Antibody Fv designs against a peptidase inhibitor I78 family protein

The target, a peptidase inhibitor I78 family protein from Sphingomonas: MTTVATYGLTAAAMIAALAGCATTPPPREPAGPCRVDEAVRMRYVGTRFRLPMRDEMRYATDSRIARVIRPGDITTQDFREDRLNILVDDARRVEGLRCG

The starting Fv: VH: QVQLQESGPGLVQPSQSLSITCTVSGFSLDDNDIHWVRQSPGKGLEWLGVIKLNGNTDYNAAFISRLSISKDNSKSQVFFKMNSLQTNDTAIYFCVRRGYFTPSSVYWGQGTLVTVSA VL: DVLMTQTPLSLPVSLGDQASISCRSSQTLLDDDGDNRLEWYLQKPGQSPKLLIYKASNRLSGVPDRFSGSGSGTDFTLKISRVEAADLGVYYCFQTLGSPKTFGGGTKLEIK

Predicted structure:
Amino acid sequence: MTTVATYGLTAAAMIAALAGCATTPPPREPAGPCRVDEAVRMRYVGTRFRLPMRDEMRYATDSRIARVIRPGDITTQDFREDRLNILVDDARRVEGLRCG
Amino acid sequence: QVQLQESGPGLVQPSQSLSITCTVSGFSLDDNDIHWVRQSPGKGLEWLGVIKLNGNTDYNAAFISRLSISKDNSKSQVFFKMNSLQTNDTAIYFCVRRGYFTPSSVYWGQGTLVTVSA
Amino acid sequence: DVLMTQTPLSLPVSLGDQASISCRSSQTLLDDDGDNRLEWYLQKPGQSPKLLIYKASNRLSGVPDRFSGSGSGTDFTLKISRVEAADLGVYYCFQTLGSPKTFGGGTKLEIK
Repeated sequence: MTTVATYGLTAAAMIAALAGCATTPPPREPAGPCRVDEAVRMRYVGTRFRLPMRDEMRYATDSRIARVIRPGDITTQDFREDRLNILVDDARRVEGLRCG
Repeated sequence: QVQLQESGPGLVQPSQSLSITCTVSGFSLDDNDIHWVRQSPGKGLEWLGVIKLNGNTDYNAAFISRLSISKDNSKSQVFFKMNSLQTNDTAIYFCVRRGYFTPSSVYWGQGTLVTVSA
Repeated sequence: DVLMTQTPLSLPVSLGDQASISCRSSQTLLDDDGDNRLEWYLQKPGQSPKLLIYKASNRLSGVPDRFSGSGSGTDFTLKISRVEAADLGVYYCFQTLGSPKTFGGGTKLEIK
């Protein structure tokens, strides 16, 4: 494999892309404060919840942590400005998003 | 002090409609689901449906053709309407809070007796 | 619909006895989060049902530790280690996983 060329990294880019994919640092971790805007609500509310969506919504709301809550669940009574609460009905549809 | 109070007609004639109002206090309908359950000697406890915090409803399929649940959050009221009553609809009707954020999130109203008789 | 079968229908006891009530569902009540969506209620005469146990085995705050729930999937049990007069009434299991949500037929705990 040749060194990096000034015009691009065609052959080096393939090896660098594999190394970059294998070693690419993760996106910057969300730290809060949690924000739920209209675009996020329109994207997720009313959809069927799937476990990978917890992290998707955490990143979309800049939340350090996220939890899923069903009706009648017993949860902690604290408030955390860096936490997203994902309210999921008994049919596993997203019914609401709340920071706290 | 969480309270749910059902107010209904008591007596209904066959083929008529039933309307019950559940008035709540001590919590917000914006953060709580309200379920409806009835209790009769012949069928025990039956779940009828729910109006969720966002206003969406889910009905027991056996009742969906004649049941409507709605609410007015600003009045802290939930409205239950069931059409085409028959004598086997005689029961105690309850509204039930199921919330998301409280340690004792399930609370039943006292119930209201509805008798369907000619 | 998820059929909920309770046994026995009537359970006569003496005060201080152990009581055991069975609830069987026609479908698993284990949800995608690994929780069993089953609740136990007690209804005393002239009162509304009151929640005792949620998620099959968790006692609600204020419920005495002589009440215990167990089981998973389709088979669930409520045990009362030493029955007191305040425990008499009708016990119901209730599932919230399926639609419609359904109750068991009830078990009347009464003095023999």

The site combined hydrophobic strand residues I69 and L87, a loop from R70 to Q77, and nearby charges including D89, D90, R92, E95 and R98. Target residues carry no prefix, while H: and L: mark the binder's heavy and light chains, each numbered sequentially. At the start, CDR-H3 covered I69, L87 and part of the loop, with other CDRs supplying salt bridges.

Every structure and binding outcome here was predicted by computation, and none was measured. Each round edited the best design so far, called the reference, and was compared with it.

Round 1. H:F101->K, L:Y54->W and L:K55->S were together computed to be unfavorable and were dropped. In the reference, H:F101 lay against I69, N85, L87 and R98, framework residue L:Y54 touched I74, and L:K55 in CDR-L2 paired with D73. The variant could not be placed reliably, but charge on a hydrophobic patch and a missing salt bridge were plausible costs.

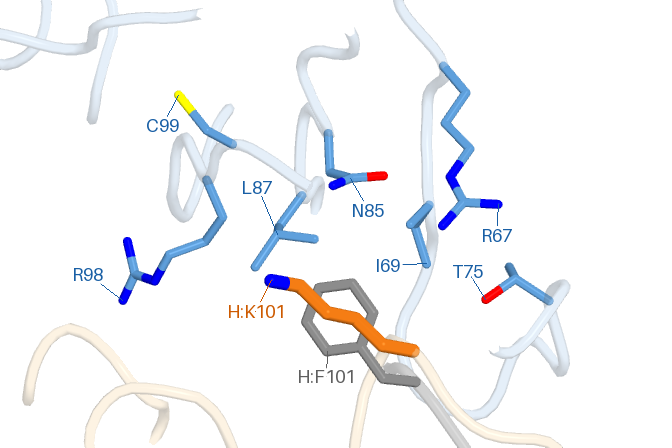
H:F101->K near I69, N85, L87 and R98, with the old side chain gray, the new one orange and target residues blue. Each close-up shows one of several predicted models, with close polar atoms joined by dashes; the description keeps to bonds found in a majority of the models.

Round 2. H:Y100->F, H:F101->D and L:K101->G made the Fv less likely to bind, by the model, and were not kept. The two CDR-H3 rings had shared I69 and L87, while L:K101 in CDR-L3 had formed a salt bridge with D90. No dependable arrangement emerged. Aspartate probably suited the hydrophobic surface poorly, and glycine could not pair with D90, but the effects were not separated.

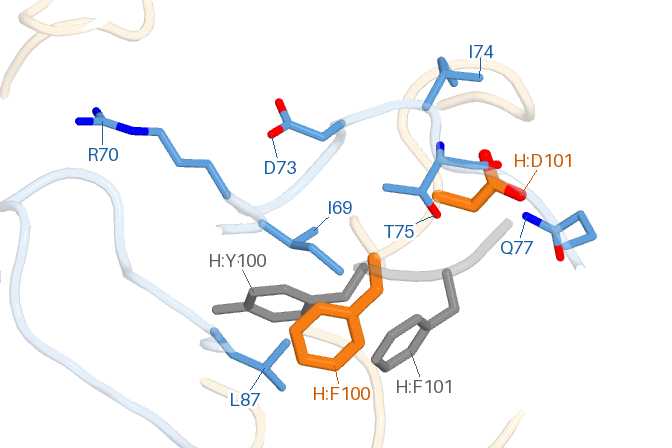
H:Y100->F and H:F101->D, laid onto the earlier design's pose, near I69, R70 and L87.

Round 3. H:Y100->T alone was computed to be unfavorable, so the starting design remained the reference. Tyrosine had rested on I69, R70, P71 and L87. The variant's placement was uncertain, but a short, branched threonine presumably could not span the same surface.

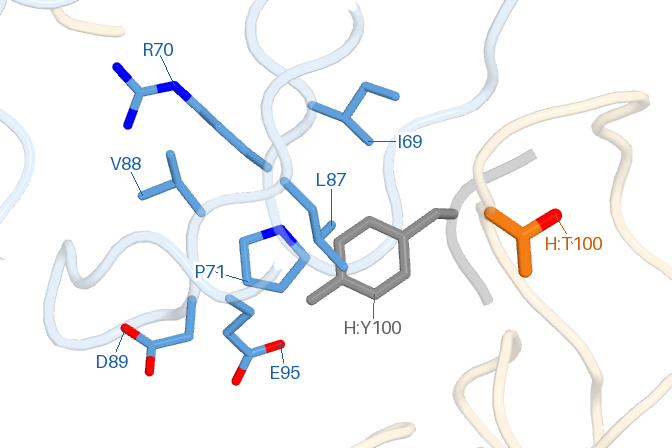
H:Y100->T beside I69, R70, P71 and L87.

Round 4. With H:K52->M and L:D32->W, the Fv was more likely to bind, by the model, and became the reference. Methionine in CDR-H2 stayed against D89 and E95, giving up a salt bridge to D89 but removing a positive charge near R93. Tryptophan in CDR-L1 exchanged a salt bridge with R92 for contact across F49, R70 and R92. A broad ring suits aromatic and arginine neighbors, although either edit could have produced the gain.

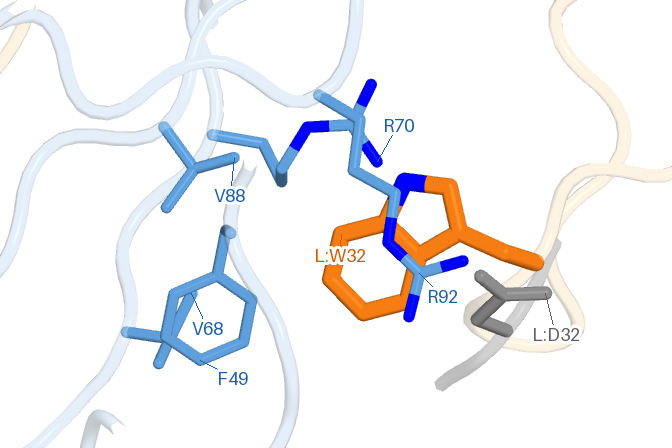
L:D32->W among F49, R70, V88 and R92.

Round 5. H:F101->V with L:K55->Q was computed to be strongly unfavorable and was discarded. The edits removed the ring on I69 and L87 and the charge opposite D73. Either loss may have mattered, and the predicted complex was too uncertain to show new contacts.

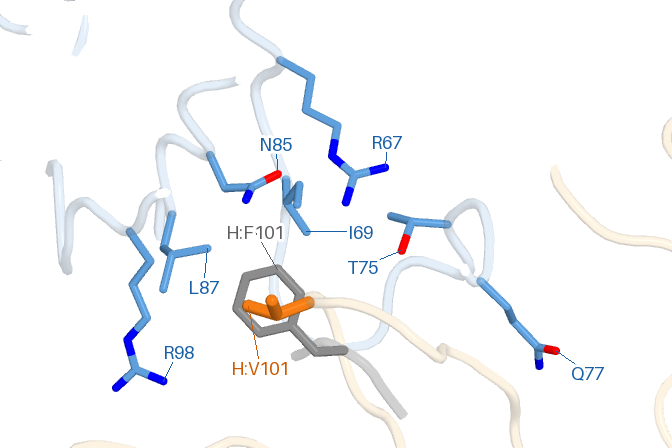
H:F101->V near I69, N85, L87 and R98.

Round 6. H:T102->G was computed to be favorable and was carried forward. This CDR-H3 threonine had only grazed I74 and Q77, whereas glycine hydrogen-bonded through its backbone to T75, including a bond between the two main chains. Removing the side chain probably gave the loop the room or flexibility to approach.

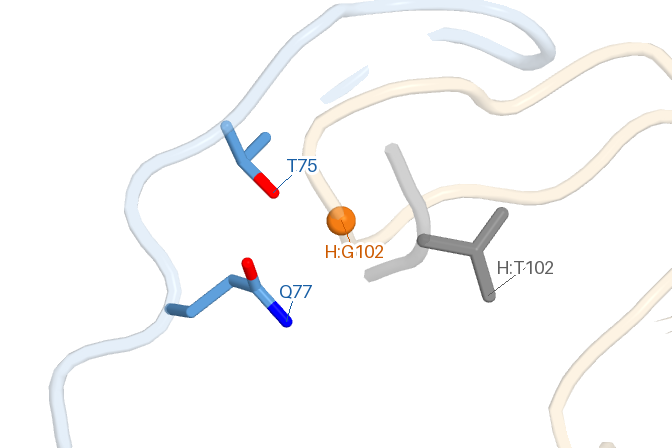
H:T102->G beside T75 and Q77.

Round 7. H:D33->S and H:F101->A left the Fv far less likely to bind, by the model, and the reference stood. Serine in CDR-H1 removed a negative charge near E95 but only brushed P71 and D90. Alanine lost the phenylalanine's packing and scarcely reached T75. Although neighboring CDR-H3 residues gained contacts, the H:D30 hydrogen bond to R98 and the L:D33 salt bridge to R70 disappeared, suggesting a wider disturbance.

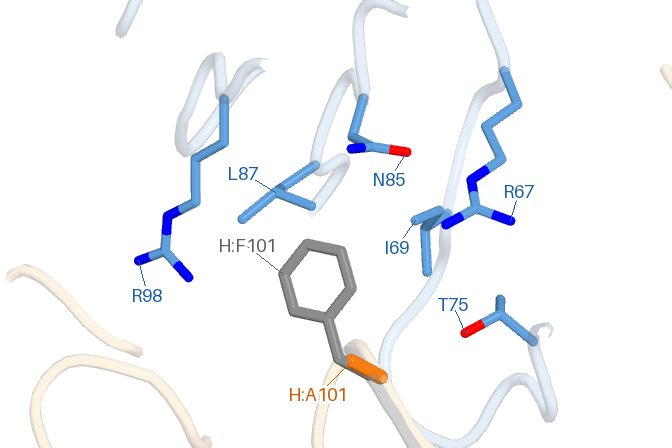
H:F101->A with I69, T75, N85, L87 and R98.

Round 8. H:Y100->F and L:L97->S were computed to be favorable, and both entered the reference. Tyrosine had by now acquired a hydrogen bond to E95. Phenylalanine gave that up, kept the packing on I69, R70, P71, L87 and E95, and bonded to T75 through its backbone. Elsewhere, H:D58 gained a salt bridge to R93 while nearing the like-charged D89. Position L:97 in CDR-L3 made no consistent target contact either way, though an indirect contribution remained possible.

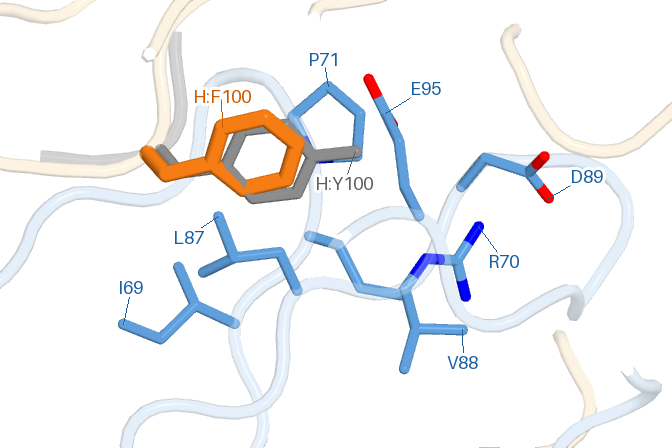
H:Y100->F among I69, P71, L87 and E95.

Round 9. After H:L53->A and H:P103->T, the Fv was much less likely to bind, by the model, and neither edit was kept. Leucine in CDR-H2 had met E95 through packing and a backbone hydrogen bond, and alanine held neither. Threonine in CDR-H3 traded proline's contact with Q77 for a main-chain bond to T75. The Fv shifted, gaining contacts at I74 and V68 but losing the CDR-H1 links to R98, apparently a poor exchange.

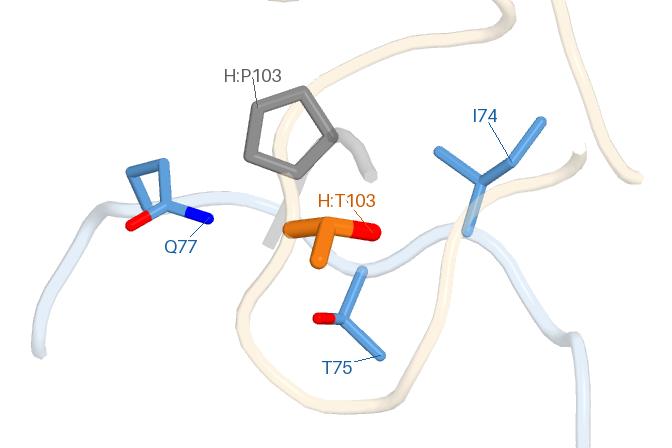
H:P103->T near I74, T75 and Q77.

Round 10. L:W32->E with L:R37->W was computed to be highly unfavorable and was set aside. L:W32 had covered F49, R70, V88 and R92, while L:R37 had paired with D73 and lain against R70 despite their like charges. The variant had no trustworthy placement. Losing both ring packing and a salt bridge was a reasonable explanation.

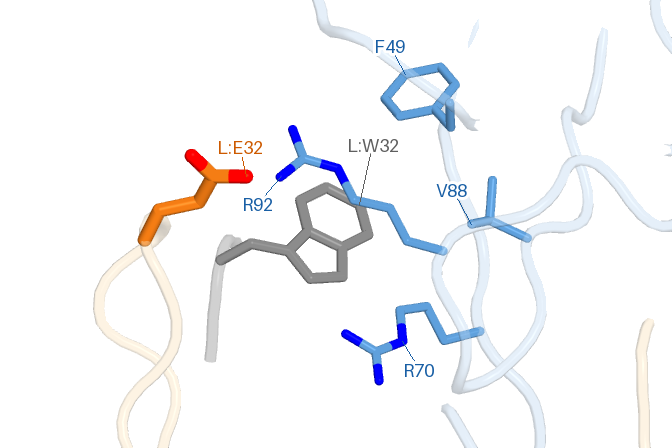
L:W32->E, overlaid on the earlier design's pose, with F49, R70, V88 and R92.

Round 11. L:W32->E on its own made the Fv less likely to bind, by the model, so tryptophan stayed. Glutamate formed salt bridges with R48 and R92, and L:D33 gained one with R92, but the ring's contacts with F49, R70 and V88 went, as did the H:D58 bridge to R93. Broad packing seemed worth more here than charge pairing. The milder setback than in round 10 implied that L:R37->W had added a cost there.

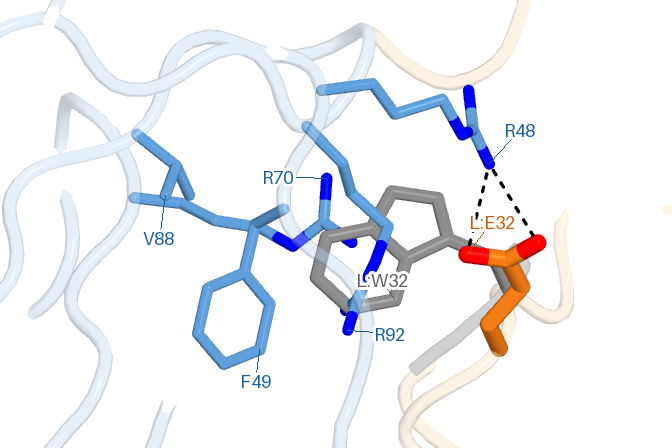
L:W32->E near R48, F49, R70, V88 and R92.

Round 12. H:G99->N, H:F101->I and L:L60->Y were computed to be strongly unfavorable and were dropped. Asparagine preserved the main-chain bond to G72, and tyrosine in CDR-L2 still touched I74. Isoleucine retained N85, L87 and R98 but no longer reached I69. Hydrogen bonds from H:F100 to T75 and H:S105 to D73 also vanished, so CDR-H3 may have seated less well, though no single edit could be blamed.

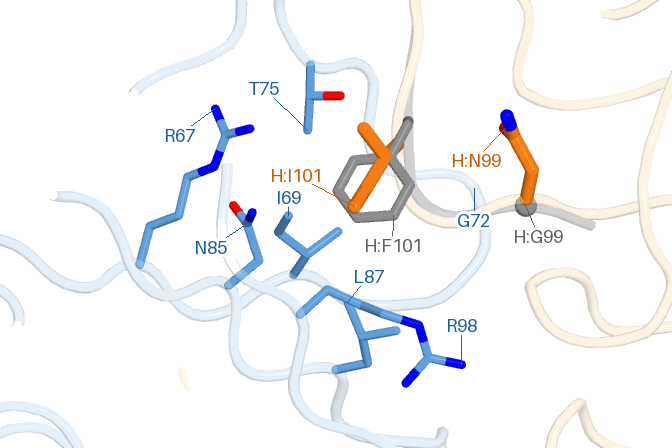
H:F101->I and H:G99->N with I69, G72, N85, L87 and R98.

Round 13. L:D33->R and L:Y54->D gave an Fv far less likely to bind, by the model, leaving the reference unchanged. The old residues had supplied a salt bridge to R70 and packing on I74. New contacts could not be assigned with confidence, but arginine would be expected to repel R70, and aspartate offers little to a hydrophobic isoleucine.

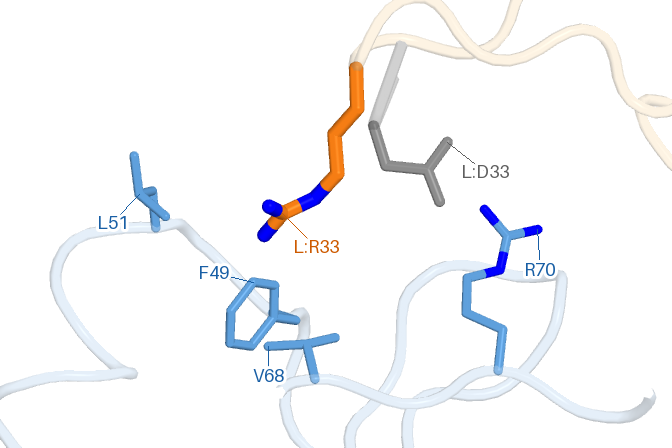
L:D33->R, placed on the earlier design's pose, near F49, V68 and R70.

Round 14. H:D30->T, H:D33->E and H:M52->K were together computed to be favorable and formed the new reference. Threonine kept the backbone hydrogen bond to R98. The longer glutamate reached P71 and E95, although it lay near the negative charges of D90 and E95, and lysine restored the salt bridge to D89. These gains may have outweighed that repulsion and the loss of the H:F100 bond to T75.

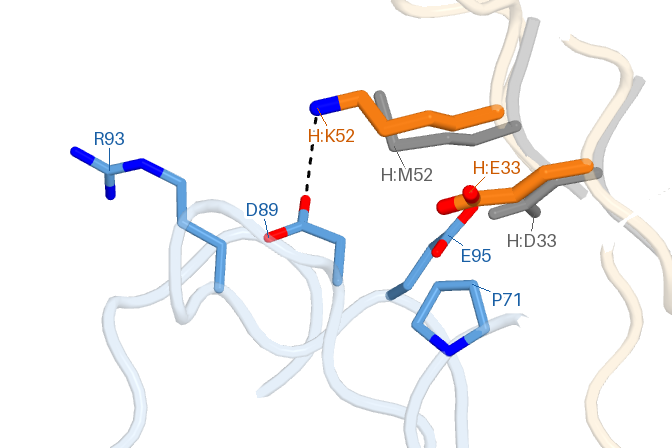
H:M52->K and H:D33->E with P71, D89, R93 and E95.

Round 15. H:F100->E and L:K101->N made the Fv much less likely to bind, by the model, and were discarded. Glutamate bonded to T75 through its backbone but kept only P71 of the ring's packing partners, and asparagine lost D90. The Fv moved, with H:K52 picking up D90 while CDR-H1 let go of R98. As in round 3, the result was consistent with a need for a ring at H:100.

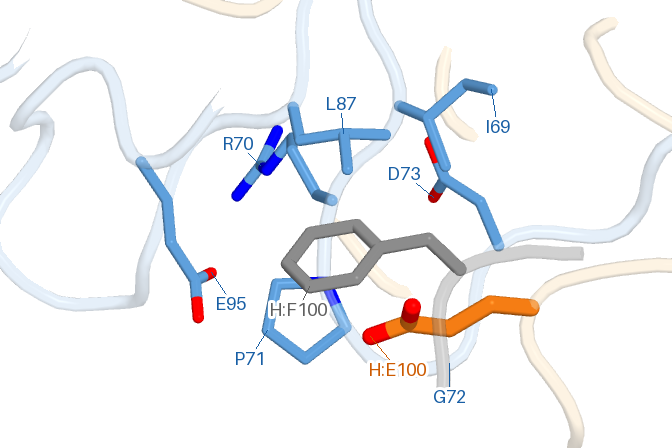
H:F100->E among I69, R70, P71, L87 and E95.

Round 16. H:D58->E with H:V106->I was computed to be about neutral and was not adopted. Aspartate in CDR-H2 had sat near the like-charged D89, whereas glutamate made no lasting contact. Isoleucine in CDR-H3 touched G72 as valine had. Any relief of repulsion may have been offset by lost packing of H:K52 on D89 and H:R98 on G72.

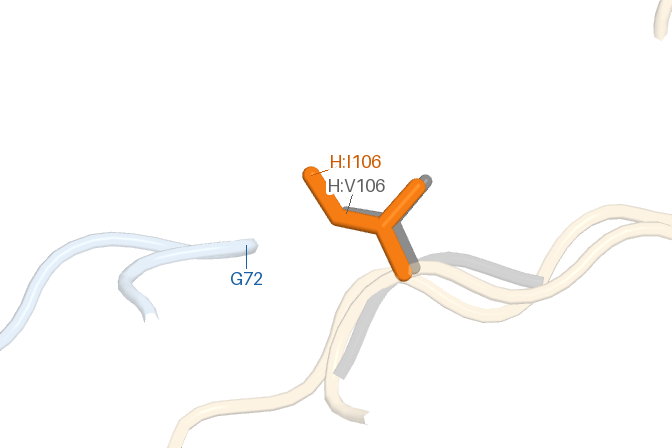
H:V106->I beside G72.

The best design overall came from round 14. It was far more likely to bind than the start, by the model, and its interface was confidently predicted. It carried H:D30->T, H:D33->E, H:Y100->F, H:T102->G, L:D32->W and L:L97->S, with the original lysine back at H:52.

Its sequence: VH: QVQLQESGPGLVQPSQSLSITCTVSGFSLTDNEIHWVRQSPGKGLEWLGVIKLNGNTDYNAAFISRLSISKDNSKSQVFFKMNSLQTNDTAIYFCVRRGFFGPSSVYWGQGTLVTVSA VL: DVLMTQTPLSLPVSLGDQASISCRSSQTLLDWDGDNRLEWYLQKPGQSPKLLIYKASNRLSGVPDRFSGSGSGTDFTLKISRVEAADLGVYYCFQTSGSPKTFGGGTKLEIK

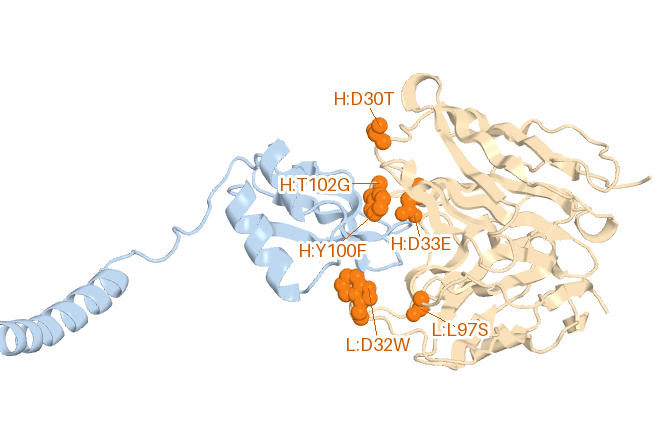
The whole final complex, with the target pale blue, the binder pale orange and side chains that differ from the start as orange spheres.

The predictions favored two aromatic rings, at H:100 and H:101, over I69 and L87, followed by a glycine at H:102 whose backbone could meet T75. Phenylalanine served at both ring positions. Every design that replaced H:F101 fared worse, though each carried other edits too. At L:32, tryptophan across F49, R70, V88 and R92 was preferred to an acid, even one that formed salt bridges.

Around this core, the favored designs set acids against arginines (H:D31 with R98, L:D31 and L:D33 with R70) and bases against aspartates (L:R37 and L:K55 with D73, L:K101 with D90). They also kept H:L53 on E95, H:P103 on Q77 and L:Y54 on I74, while H:52 accommodated lysine or methionine. None of these outer positions was tested alone, so their individual weights remained uncertain. The predictions argued against small or charged residues at the aromatic positions, against branched aliphatic substitutes for H:F101, and against removing or reversing the charges facing R70, D73 and D90.